# Editing a minibinder against a Bacteroidales XRE family transcriptional regulator

The target is an XRE family transcriptional regulator from Bacteroidales, possibly a single domain of it.

Target sequence: MKTEDKPNPLNRIKAVLAEKQISAKQLASAIGRNETSVSRWCNNRIQPSVTQLQEIALFLDVDMRELLCSTKNIDV

Starting minibinder, 82 residues: MTPAQREALELKAELIEEVVEAIKIRRRKGSSPDVERKYSDFLSAAYEAQSRNRAVRRGEGSLERYREAARAFRRARRALRQ

Backbone model:
Amino acid sequence: MKTEDKPNPLNRIKAVLAEKQISAKQLASAIGRNETSVSRWCNNRIQPSVTQLQEIALFLDVDMRELLCSTKNIDV
Amino acid sequence: MTPAQREALELKAELIEEVVEAIKIRRRKGSSPDVERKYSDFLSAAYEAQSRNRAVRRGEGSLERYREAARAFRRARRALRQ
């Protein structure tokens, strides 16, 4: 199975939206951003600022850490 | 469900609504150092109140510590609205 041509994800916003059954449009409206920016966050094309992560986490009622991918498997 | 868990569940939606409103207030008031400080204080207080609210809903938190955090959150919201 191939998994080519996808960005390495840093955020889990799309997954958390799905868990909460909240649309990208609802998130965009709540935090005052356009849907294009939210879509780019969900696809990991861009990342929100730390303040934006705080706003997103508060709106979604999750710990901000749930919006970030785990880094615990770093073997360097 | 305990009375504390029910209280926290009922206040869950209030916390979310107040965060949405605060984002709108910040946009209206602009980015002066005073507004930025009050908004930062608001986000910190909201995060703490929400974290304690989640803990109470799970049966793991102190209602008194949640109520203290909720009061701090409401004070920060009032400061931002002024």

All structures and outcomes here are computed, so every statement about binding rests on a prediction of the interface and not on a measurement.

## Around the target's L58

The first candidate carries Y47L, in the binder's second helix, and ranks better than the starting design. The tyrosine only grazes target L58 and D63, whereas the leucine settles against target Q54 and L58. A compact nonpolar side chain seems to fit this helical surface better than a long aromatic one. This candidate becomes the current lead.

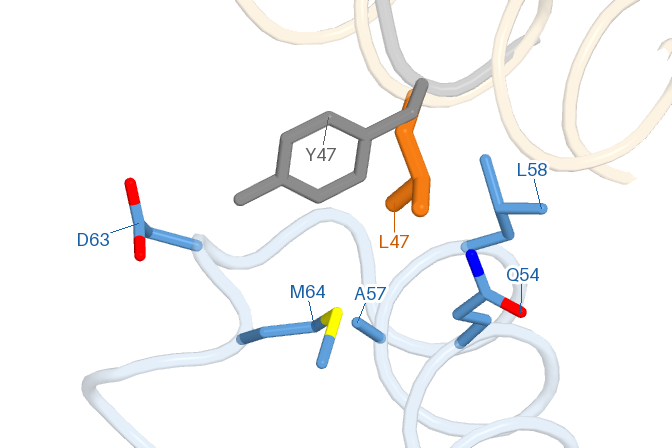
Y47L beside target Q54, L58 and D63, with the old side chain in gray, the new one in orange and target residues in blue. In every panel, a dashed line is a polar contact in that particular model; the text follows the consensus of the predictions, so the two can differ.

The neighboring edit A46V is predicted to destabilize the complex severely. Alanine and valine both touch target L58, but binder R54 loses its packing against target D61, and new contacts from binder R26 and Y39 to target E55 do not compensate. A branched side chain may be too bulky here, shifting the helix. The current lead keeps A46.

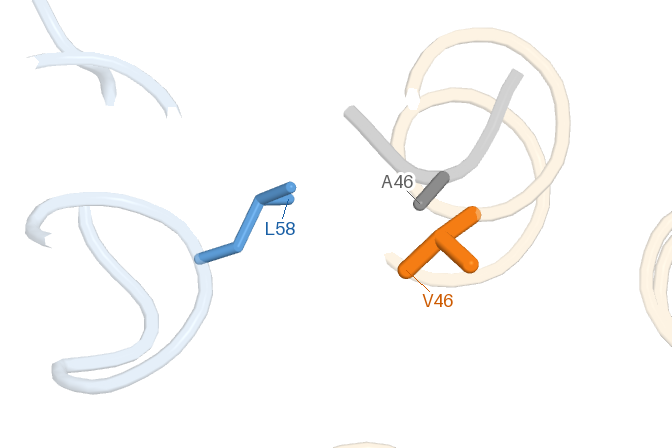
A46V next to target L58.

## The D61 loop and the adjoining helix

With R54Y, further along the second helix, the modelled interface deteriorates. The arginine lies against target D61 and V62 and forms a salt bridge with D61. Tyrosine makes no lasting contact, and binder Q50 also loses its packing against D61. The ring evidently cannot replace a flexible, positively charged side chain, and R54 stays.

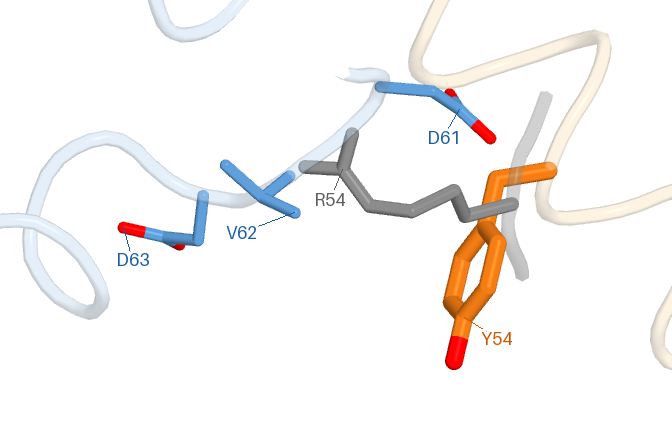
R54Y at the target loop formed by D61, V62 and D63.

A candidate combining I16L and R54D ranks much worse and is dropped. In the first helix, leucine meets target F59 just as isoleucine does. The aspartate, however, puts a negative charge near target D61, while binder R57 loses its salt bridge to D61 and binder R27 its hydrogen bond to target G32. Repulsion is a likely cause, though the two edits are not separated.

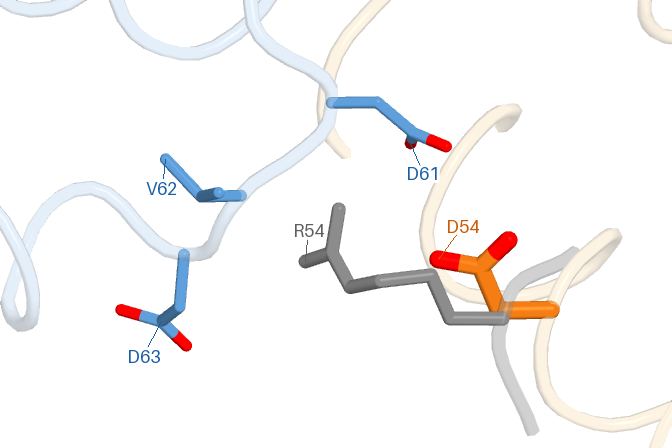
R54D near target D61, V62 and D63.

Together, A46F and R57K are predicted to destabilize the complex greatly. The candidate cannot be placed reliably on the target, so the fate of the alanine's contact with target L58 and the arginine's salt bridge to target D61 is unknown. Crowding at position 46 would agree with the valine result, but the lysine may also contribute. Neither edit is kept.

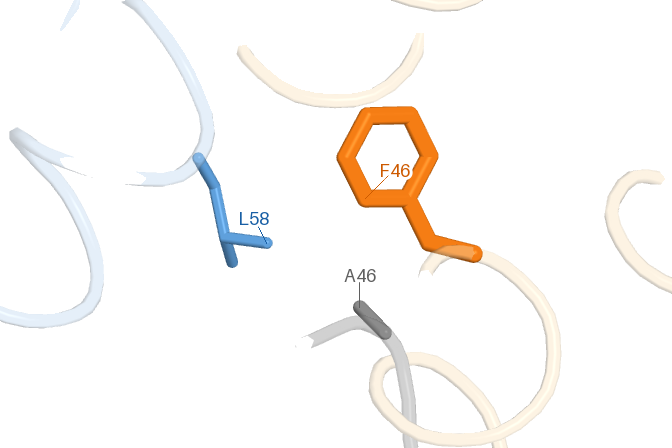
A46F with target L58.

The pair I16F and L47S ranks worse than the current lead. Phenylalanine preserves the contact with target F59, but serine hardly reaches target Q54 and L58, which the leucine covers. Lost nonpolar packing is a plausible explanation, although a cost from the larger residue at 16 cannot be excluded. Both edits are discarded.

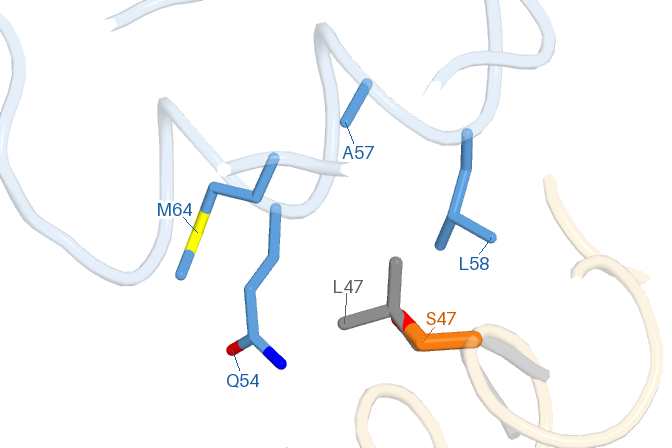
L47S facing target Q54, A57 and L58.

The modelled interface deteriorates sharply under Q50P and R57Q. Binder Q50 normally hydrogen-bonds to the backbone of target L58 and rests against L58 and D61, whereas proline only skims them. The glutamine at 57 gives up the salt bridge to D61, and binder L47 slips off L58. Proline may also distort the second helix, but the loss cannot be assigned to either edit, and the current lead stands.

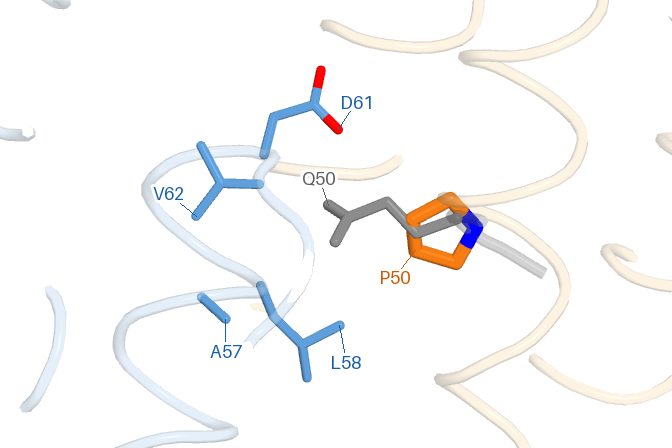
Q50P among target A57, L58, D61 and V62.

V19L with R57H leaves the ranking essentially unchanged. In the first helix, valine touches target L58, and leucine extends this to E55 and F59, while histidine abandons the salt bridge to target D61. Nearby, binder R26 pairs with target E55 and binder L47 reaches target A57, but binder I23 leaves E55. Gains may offset losses, or both edits may matter little. The R57 salt bridge is dispensable at least in this combination, which is not carried forward.

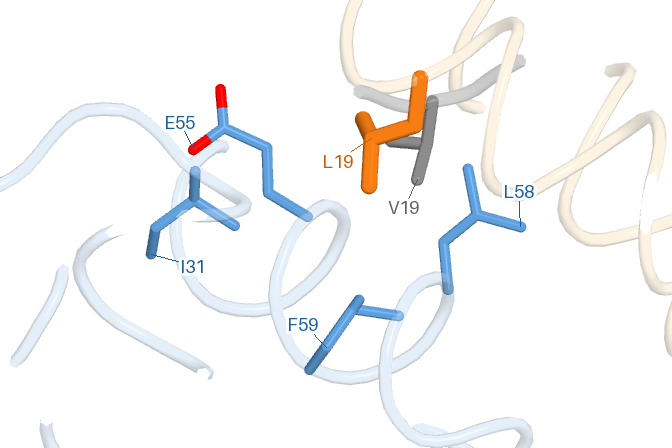
V19L beside target I31, E55, L58 and F59.

On its own, R54N ranks much worse. Asparagine hydrogen-bonds to target D61, but it supplies neither the arginine's salt bridge nor its packing against D61 and V62. As with tyrosine, a neutral replacement falls short, suggesting that charge and reach both count. The current lead retains R54.

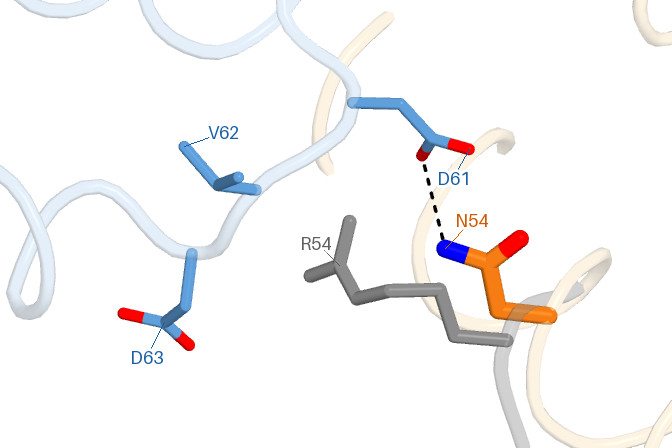
R54N alongside target D61, V62 and D63.

## Near the target's I31, G32 and E55

The edits I23L and Y39N, one in each binder helix, are predicted to destabilize the complex. Isoleucine touches target I31 and E55, but leucine keeps only E55, and the short asparagine loses the tyrosine's hydrogen bond to E55. Binder I16 also leaves target F59, and binder R27 loses its hydrogen bond to target G32, although binder R26 gains a salt bridge to E55. The first helix appears to sit differently, through either edit or both, and the pair is set aside.

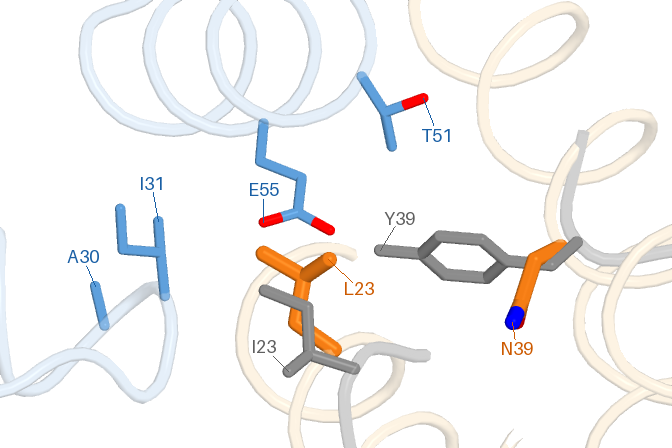
I23L and Y39N with target A30, I31, T51 and E55.

R27Y, in the first helix, ranks far below the current lead. The arginine lies against target G32 and hydrogen-bonds to its backbone, despite the nearby positive charge of target R33. With tyrosine, the model finds no dependable binding arrangement, so its contacts cannot be read. The arginine's reach to this loop backbone may help position the binder, and it is retained.

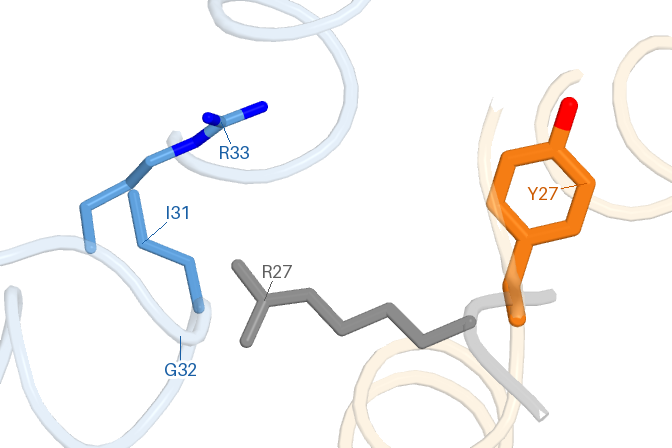
R27Y laid onto the earlier design's pose, near target I31, G32 and R33.

## Along the target helix from Q54 to F59

Combining I16Y and Q50H makes the modelled interface deteriorate greatly. Tyrosine still meets target F59. Histidine touches target L58, D61 and V62 and hydrogen-bonds to D61, but lacks the glutamine's bond to the L58 backbone. Meanwhile, binder R54 leaves D61 for target D63 and E66. These new contacts may be poor substitutes for the old ones, though the tyrosine's share is unknown. The candidate is dropped.

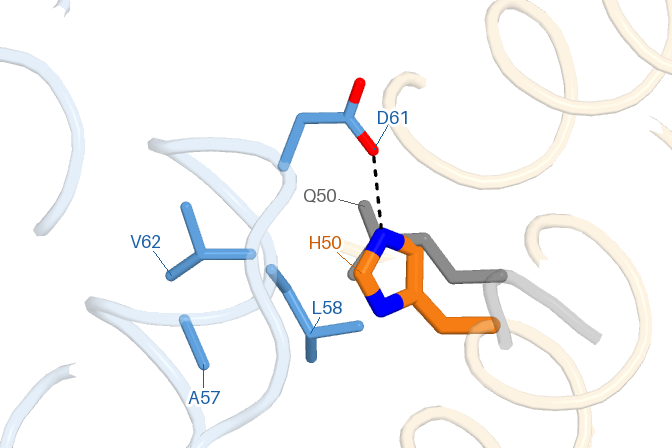
Q50H near target A57, L58, D61 and V62.

L43Q, in the second helix, ranks worse. In the current lead, the leucine lies against target Q54 and E55, whereas glutamine keeps only Q54. Binder L47 also loses Q54, and binder R54 no longer nestles against target D61 and V62. The leucine probably helps seat the whole helix, so it stays.

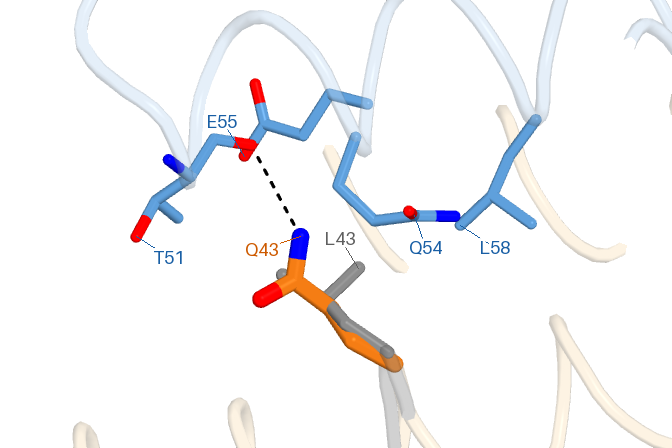
L43Q opposite target T51, Q54, E55 and L58.

At the same position, L43Y is predicted to destabilize the complex strongly. Tyrosine touches target Q54 and L58 in place of Q54 and E55, and binder L47 and R54 lose the same packing as with glutamine. Binder K12 also comes near the like-charged target K20. Both variants point to a need for a medium-sized nonpolar side chain, and L43 remains.

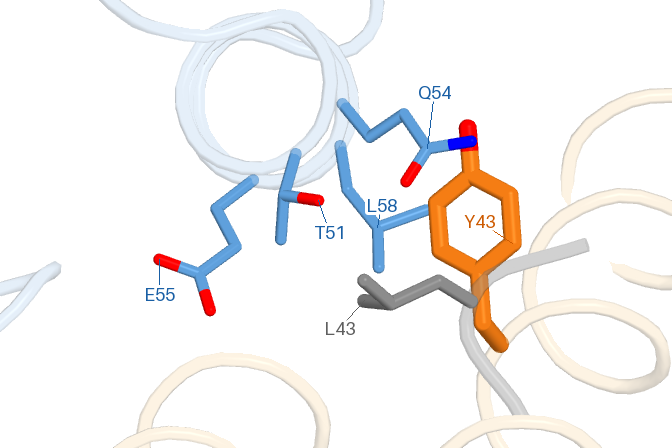
L43Y opposite target T51, Q54, E55 and L58.

## From the target's A30 to its D61 loop

With V20P and I25V, both in the first helix, the modelled interface improves. In the current lead, V20 only brushes target A30 and F59, whereas proline sits against A30. Neither isoleucine nor valine at 25 has a persistent target contact. Proline often disrupts helices, but here it may allow a closer fit, and an indirect effect of I25V is also possible. Both edits enter the current lead.

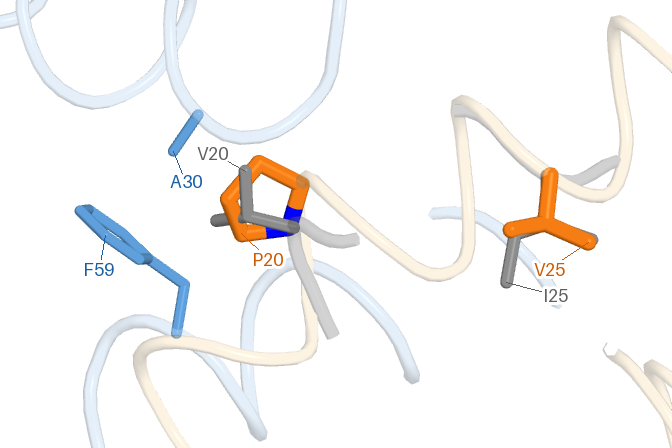
V20P and I25V, with target A30 and F59.

The candidate with I16R and L47Y ranks much worse than this new lead. Arginine makes only glancing contact with target I22 and F59, giving up the isoleucine's packing against F59, which binder P20 now touches. The restored tyrosine trades target Q54 for M64, hydrogen-bonding to its backbone while keeping L58. The earlier preference for leucine at 47 fits this result, and a charge beside F59 may add to the cost. Neither edit is adopted.

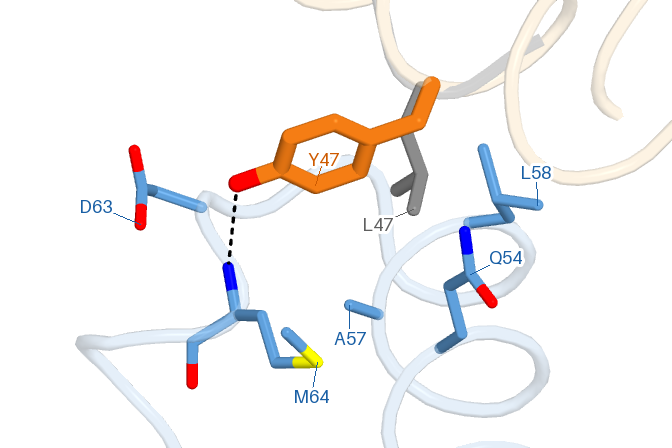
L47Y among target Q54, L58, D63 and M64.

R54E is predicted to destabilize the complex severely. Glutamate holds no contact with the target, so the salt bridge to D61 and the packing against D61 and V62 disappear. Binder K12 pairs with D61 instead, while binder I16 loses target F59. An acidic side chain appears ill suited to this acidic loop, and the current lead keeps its arginine.

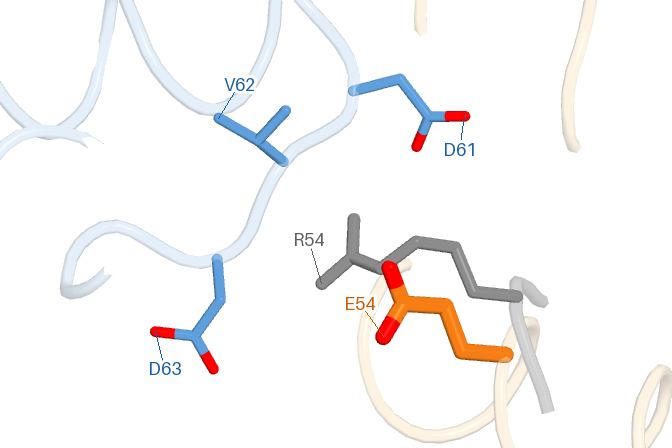
R54E by target D61, V62 and D63.

## What the predictions favor

The best design carries Y47L, V20P and I25V. It ranks far better than the start, and its interface is predicted with confidence.

Final sequence: MTPAQREALELKAELIEEVPEAIKVRRRKGSSPDVERKYSDFLSAALEAQSRNRAVRRGEGSLERYREAARAFRRARRALRQ

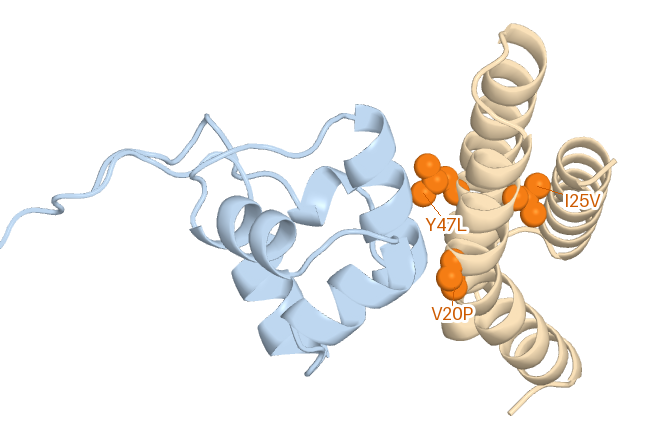
The whole final complex, with the target in pale blue, the binder in pale orange and side chains that differ from the start as orange spheres.

The predictions favor closely fitted nonpolar side chains along the target helix bearing Q54, L58 and F59. On the binder's second helix, that means leucine at 43 and 47 and a small alanine at 46. On the first, I16 and V19 cover target F59 and L58, P20 meets A30, and I23 meets I31 and E55, although none of these positions is tested alone.

Polar side chains anchor the edges. Binder R54 has the clearest support, since every replacement for its pairing with target D61 ranks worse. Binder R27 is favored for reaching the backbone of target G32. Binder Q50 bonds to the target's L58 backbone and D61, and binder Y39 to target E55, but their evidence comes from paired edits. The salt bridge from binder R57 to D61 appears more negotiable.

The modelled results argue against extra bulk at binder position 46, tyrosine at 27, 43 or 47, glutamine at 43, and neutral or acidic residues at 54. They also give little reward to new contacts that come at the expense of these established ones.